# Side-chain changes in a minibinder against an asterid mitochondrial transcription termination factor family protein

The target, a mitochondrial transcription termination factor family protein from asterids, had the sequence: MTSSNRFRQIVEKVEKIGFNPSATTFVTAVHALSAMTKSTWETKVDVYKKWGWTDDEILLAFKKYPWCMTVSENKINRVMEFLVNKMGLESSLVASRPKLVSLSLEKRTVPRCAVYQVLLSKGLIKSNAISLMTLLVSPEKRFIEKIVNRYKDEAPELLKLSTEKLDLSN

The starting binder, a 74-residue miniprotein, had the sequence: MTEEEVRRKLKKVLRELFEAMRQLRSSPPGVEEVIRLLRRILRLLKDYADEDYEFRSFFRAVYKLLRVFEELAQ

Here is the predicted structure of the unmutated complex.
């Protein structure tokens, strides 16, 4: 990215896609497009299509969370493999919450899924894909308050489990 | 500053930034205006102690864009 003309063209494209100029995602979208070539964009689209996302789902995911297009191919594959094949989430449902692909797999997603599974095994919650995705994207303070502290008496191990880091080498 | 006040002020600056970028030319004054607005956003976010992941991601985008525009101004 080397010229003011390219930035003006990017802003025009972001506007035509339908980003709200008063929202933070407008700036994030401008940055995401400025950081990518056309071929890099197309490669990323192909990665998401391999996981079953449609063109419409990819565009909507970009509008919701532009960073999803700058996540590396390796990380997209690792996150989708975990969420779809190990946790059983529908791929199209993950597409509705694109922030999921950008979260740290070892520091956030795996530990919080472990917390979710403990709560399930103790009968403290019922299986719900929407609740799991909400739990994953929640800010740390909210997660601690609403989940870890709420169930502290029934499952005191949650705090330590939630901060445990795992290496998820492919 | 409260989260509501930050969001309100941010909304105004974002609208100004959009217009500055939309009308951007190769001329130095246009680039300097974008830099000024990006720096203003960073100052608004610096005083904000929210652990919201969205604001952290947005801050990173603003910072990266600021570095790009600072290089364009040289």
């Amino acid at each position: 990215m080397t010229s003011s003309n390219r930035f003006r063209q990017i802003v025009e494209k972001v506007e035509k896609i339908g980003f709200n100029p008063s929202a933070t995602t407008f700036v994030t979208a401008v940055h995401a497009l400025s950081a990518m070539t056309k071929s890099t964009w197309e490669t990323k689209v192909d990665v998401y299509k391999k996981w079953g996302w449609t063109d419409d789902e990819i565009l909507l995911a970009f509008k919701k969370y532009p960073w999803c297009m700058t996540v590396s191919e390796n990380k997209i594959n690792r996150v989708m493999e975990f969420l779809v094949n190990k946790m059983g989430l529908e791929s199209s449902l993950v597409a509705s919450r694109p922030k999921l692909v950008s979260l740290s797999l070892e520091k956030r997603t795996v530990p919080r899924c472990a917390v979710y599974q403990v709560l399930l095994s103790k009968g403290l919650i019922k299986s719900n894909a929407i609740s799991l995705m909400t739990l994953l994207v929640s800010p740390e303070k909210r997660f601690i308050e609403k989940i870890v502290n709420r169930y502290k008496d029934e499952a005191p191990e949650l705090l330590k489990l939630s901060t445990e880091k795992l290496d998820l080498s492919n | 500053m409260t989260e509501e006040e930050v969001r309100r002020k941010l909304k105004k600056v974002l609208r100004e930034l959009f217009e500055a970028m939309r009308q951007l030319r190769s001329s130095p004054p246009g680039v300097e205006e974008v830099i000024r607005l990006l720096r203003r956003i960073l100052r608004l976010l610096k005083d904000y102690a929210d652990e919201d992941y969205e604001f952290r991601s947005f801050f990173r985008a603003v910072y990266k864009l600021l570095r790009v525009f600072e290089e364009l101004a040289q």

The site was largely helical. The binder's first helix lay against target V11, E15 and the P21–F26 stretch, and the following loop reached target S4 and R8. Its third helix ran from target K99 and W67, past H31 and V27, to F7.

All structures and effects described here were computed, with each predicted complex judged at its interface; none was measured. Each candidate was built from, and compared with, the best design so far, called the baseline.

## The third helix at target F7 and H31

The first candidate, L65I/F69Y, was predicted to bind far worse. Binder L65 had packed against target F7, V30 and H31, and binder F69 against F7, but now the model could not place the binder reliably. Branching near the backbone or an added hydroxyl may have disturbed this largely nonpolar patch.

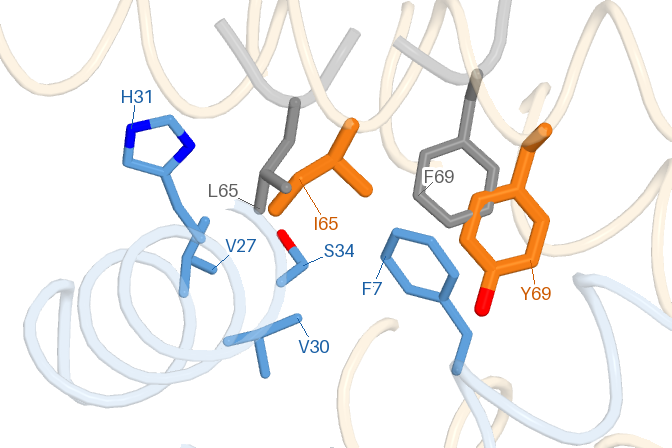
L65I/F69Y near target F7, V30 and H31, with old side chains gray, new ones orange and target residues blue. Each close-up shows one of several predicted models, with close polar atoms joined by dashes; the text goes by what most predictions agree on, which may be fewer bonds.

For A61F/L65Y, the predicted effect was also strongly negative, and no dependable pose emerged. Binder A61 had sat against target H31 and W67. Aromatic rings at both positions may have been too bulky for the space between the helices.

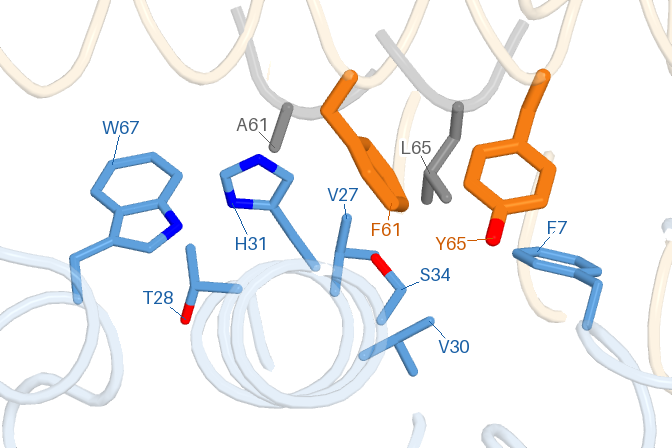
A61F/L65Y beside target F7, V30, H31 and W67.

With M21L/R25S/L65E, computed binding went down sharply and the binder's placement became uncertain. Binder M21 had contacted target V11, and the backbone of binder R25 had hydrogen-bonded to S4. Burying a charge against target F7 and V30 was a plausible cost, although L65E was not tested alone.

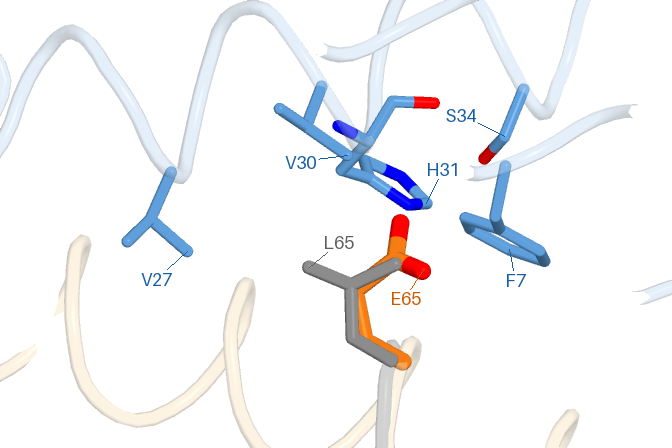
L65E near target F7, V30 and H31, with the variant overlaid on the earlier pose.

## The first helix, the loop and the interface edges

L14G/L24N was much less likely to bind, by the model, which found no convincing arrangement. Binder L14 had rested on target S22, A23 and T24, while binder L24 had packed on S4 and made a backbone hydrogen bond to R8. Both changes removed nonpolar surface, and glycine may also have loosened the helix.

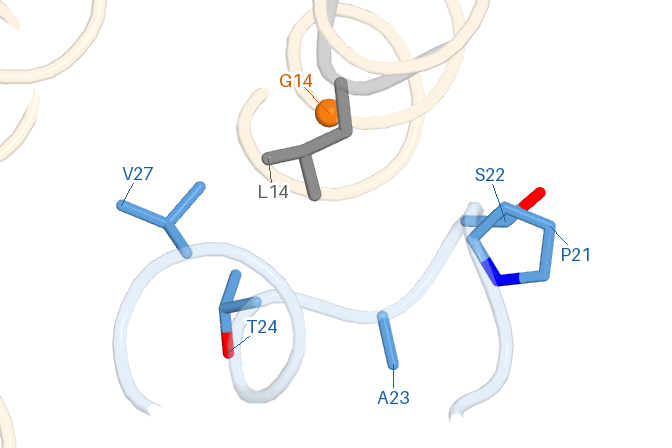
L14G opposite target S22, A23 and T24.

R25H/E51I left predicted affinity essentially unchanged, and the baseline was retained. Histidine kept the hydrogen bond to target S4, consistent with a bond made through the backbone. Binder position 51, in the second helix, had no persistent target contact before or after.

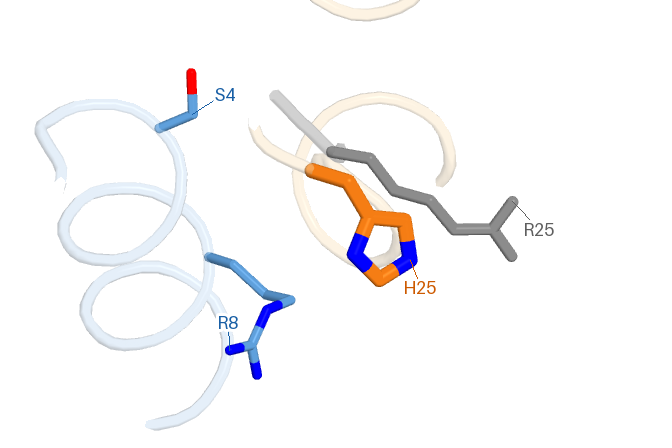
R25H beside target S4 and R8.

Predicted affinity decreased with R15Y/L72A. Binder position 15 only grazed target P21 and S22 with either side chain. Alanine at 72, however, lost the leucine's packing on target S3 and F7, making that truncation the likelier cause.

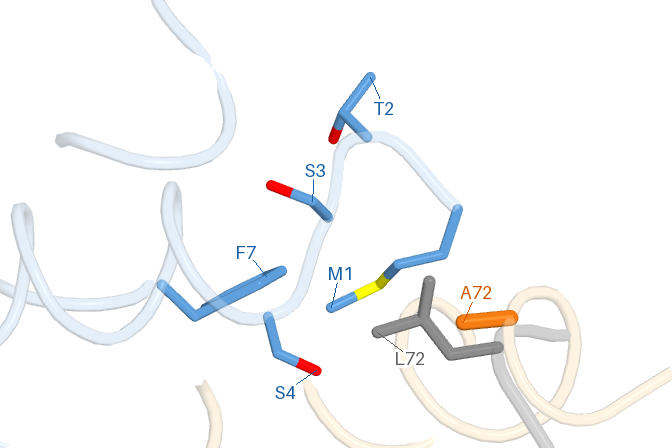
L72A near target S3 and F7.

L14R/L72V had a large negative predicted effect, leaving no trustworthy pose. It put a long, charged side chain where leucine had fitted against target S22–T24 and shortened the residue facing S3 and F7. Either could have contributed.

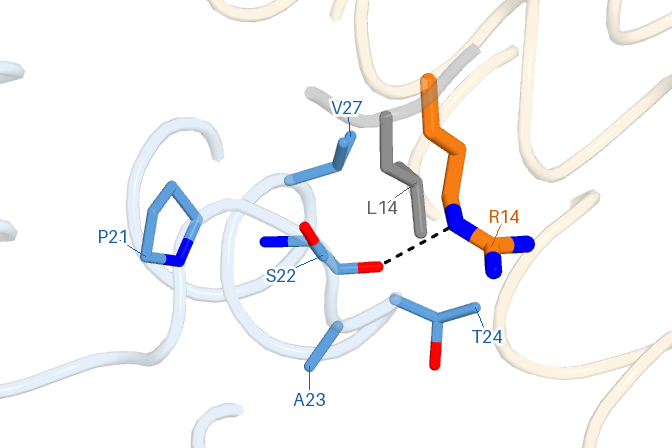
L14R facing target S22, A23 and T24.

Computed binding fell steeply for L17K/R22K/A61S, whose docking was likewise unresolved. Binder L17 had lain at the edge of target V27, R22 had formed a salt bridge with target E15, and A61 had met H31 and W67. Since lysine preserved the charge at 22, added polarity at 17 or 61 seemed more suspect.

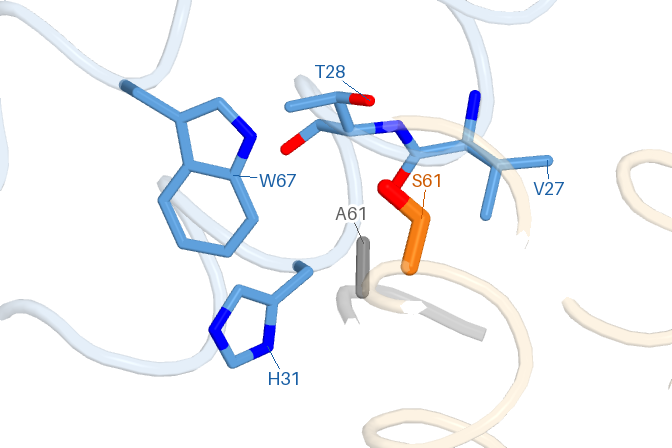
A61S near target H31 and W67, with the variant overlaid on the earlier pose.

K11S/L24Y/R60V was predicted to bind much worse. Binder position 11 remained marginal to target S22. Tyrosine at 24 hydrogen-bonded to target S4 and packed on S4 and F7, but the backbone bond to R8 disappeared. Valine at 60 scarcely reached target W67, which arginine had covered, and binder F18 lost its packing on V11. The new contacts apparently did not offset these losses.

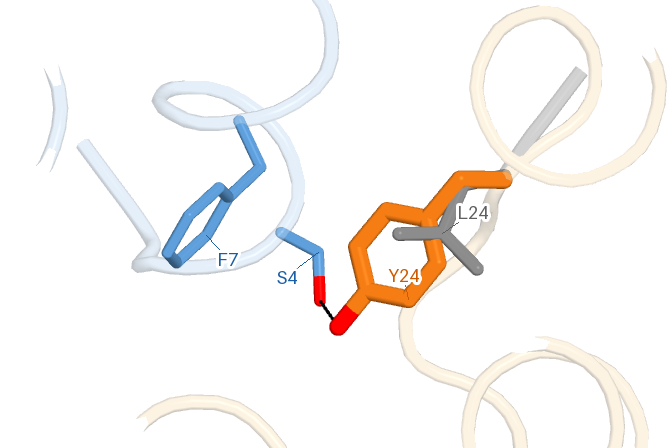
L24Y against target S4 and F7.

## The surfaces around target V27, K99 and W67

Predicted affinity increased with L14I/F18Y, which became the baseline. Isoleucine kept the contacts with target S22–T24 and added V27, against which binder L17 now also packed. Tyrosine retained the phenylalanine's packing on target V11, E15, P21 and F26, while gaining a hydrogen bond to E15. A ring with a polar tip plausibly suited this nonpolar surface with an acidic rim, though the two contributions were not separated.

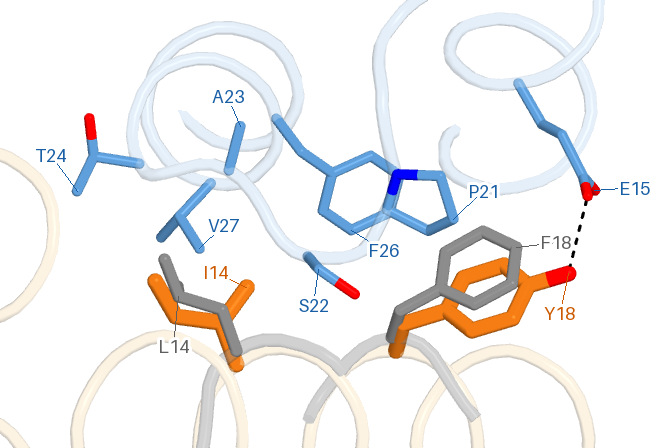
L14I/F18Y against target E15, P21, T24, F26 and V27.

The predicted effect of M21L/Y53E/F59Y was positive, and all three changes were carried forward. Binder Y53 had hydrogen-bonded to target Y65 and packed on Y65 and K99. Glutamate exchanged these contacts for salt bridges with target K99 and R108, a charge match that probably explained the gain. Leucine at 21 still packed on target V11, and position 59 stayed clear of the target. M21L was thus tolerated here, casting more suspicion on its earlier companions, R25S and L65E.

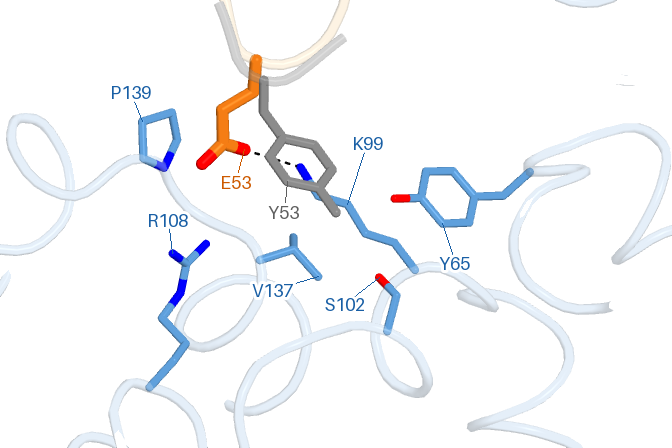
Y53E near target Y65, K99 and R108.

I14S/R15K/L17R was far less likely to bind, by the model, and could not be positioned with confidence. Binder I14 and L17 had both covered target V27, whereas R15 was peripheral. Replacing that nonpolar pair with a small polar residue and a charged one probably undid the packing.

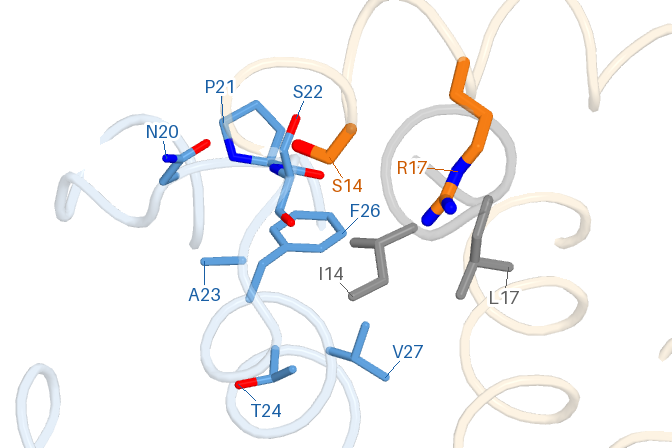
I14S/L17R near target T24 and V27, with the variant overlaid on the earlier pose.

With R25L/A61E, predicted affinity decreased greatly. Leucine at 25 lost the backbone bond to target S4. Glutamate at 61 hydrogen-bonded to target H31 and stayed against W67, but gave up alanine's packing on T28 and H31. Binder L24, E53 and S57 lost polar contacts with target R8, K99 and W67, respectively, while binder R15, L21 and R22 gained contacts with P21, F26 and E15. Such scattered differences suggested a shift of the whole binder, perhaps to accommodate the glutamate.

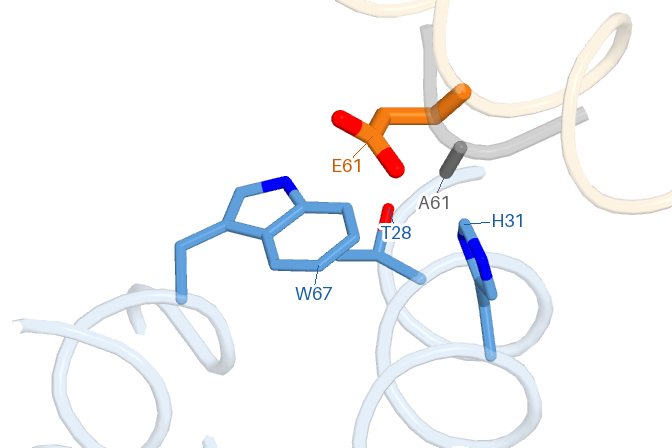
A61E among target T28, H31 and W67.

L21R/A61S/F69W sent computed binding sharply down, with no reliable complex to inspect. It placed a charge opposite target V11, a hydroxyl near H31 and W67, and a larger ring against F7. The responsible change could not be singled out.

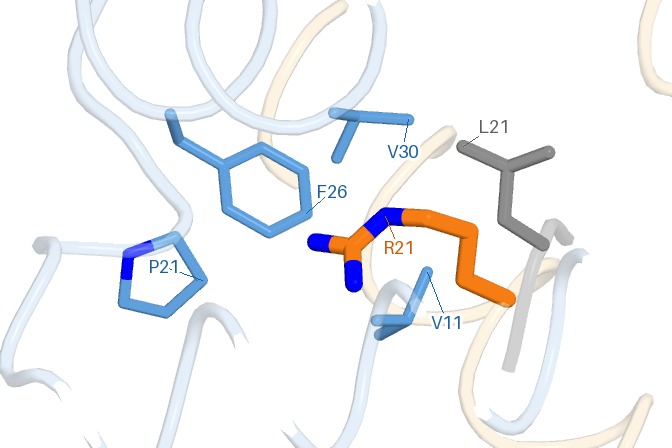
L21R near target V11 and F26, with the variant overlaid on the earlier pose.

D47P/S57D/V68T was predicted to bind better and became the baseline. Aspartate at 57 kept serine's hydrogen bond to target W67, and also hydrogen-bonded to and packed on target Y65. Both aromatic residues carry hydrogen-bond donors, so a carboxylate plausibly suited them. Binder E53 gained a hydrogen bond to the backbone of target E140. Threonine at 68 packed on target F7 as valine had, and position 47 remained away from the interface.

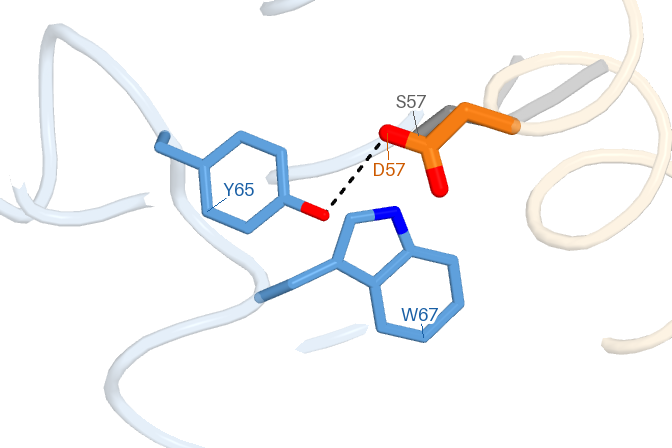
S57D beside target Y65 and W67.

## What the predictions favor at this site

The best design combined L14I/F18Y/M21L/D47P/Y53E/S57D/F59Y/V68T. It had a confidently modelled interface and was predicted to bind far better than the starting binder.

Its sequence was: MTEEEVRRKLKKVIRELYEALRQLRSSPPGVEEVIRLLRRILRLLKPYADEDEEFRDFYRAVYKLLRTFEELAQ

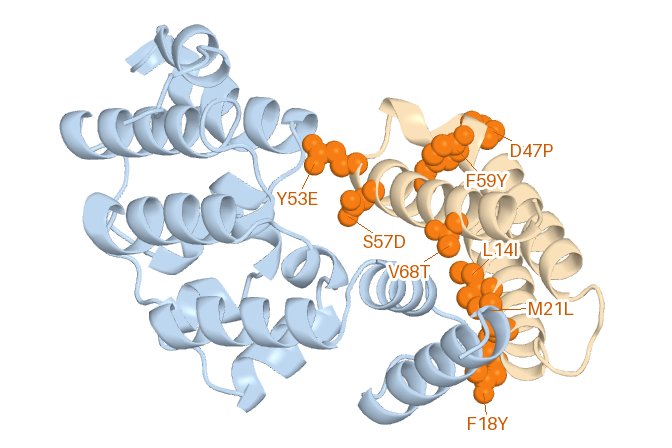
The complete final complex, with the target pale blue, the binder pale orange and side chains differing from the start as orange spheres.

The predictions favored a nonpolar center bordered by matched polar groups, although changes were always tested in combination. On the binder's first helix, this meant aliphatic residues at 14, 17 and 21, against target S22–T24, V27 and V11, and tyrosine at 18 reaching E15. On the third helix, it meant acidic residues at 53, for target K99 and R108, and at 57, for target Y65 and W67.

The best design also kept binder L24 on target S4, F58 on V27, R60 on W67, a small alanine at 61, L65 and F69 on F7, and L72 on S3. Every candidate that replaced A61, L65 or F69 had much lower predicted affinity. The predictions argued against charge at binder positions 14, 17, 21, 61 and 65, extra bulk at 61 and 65, and shortened side chains at 14 and 72.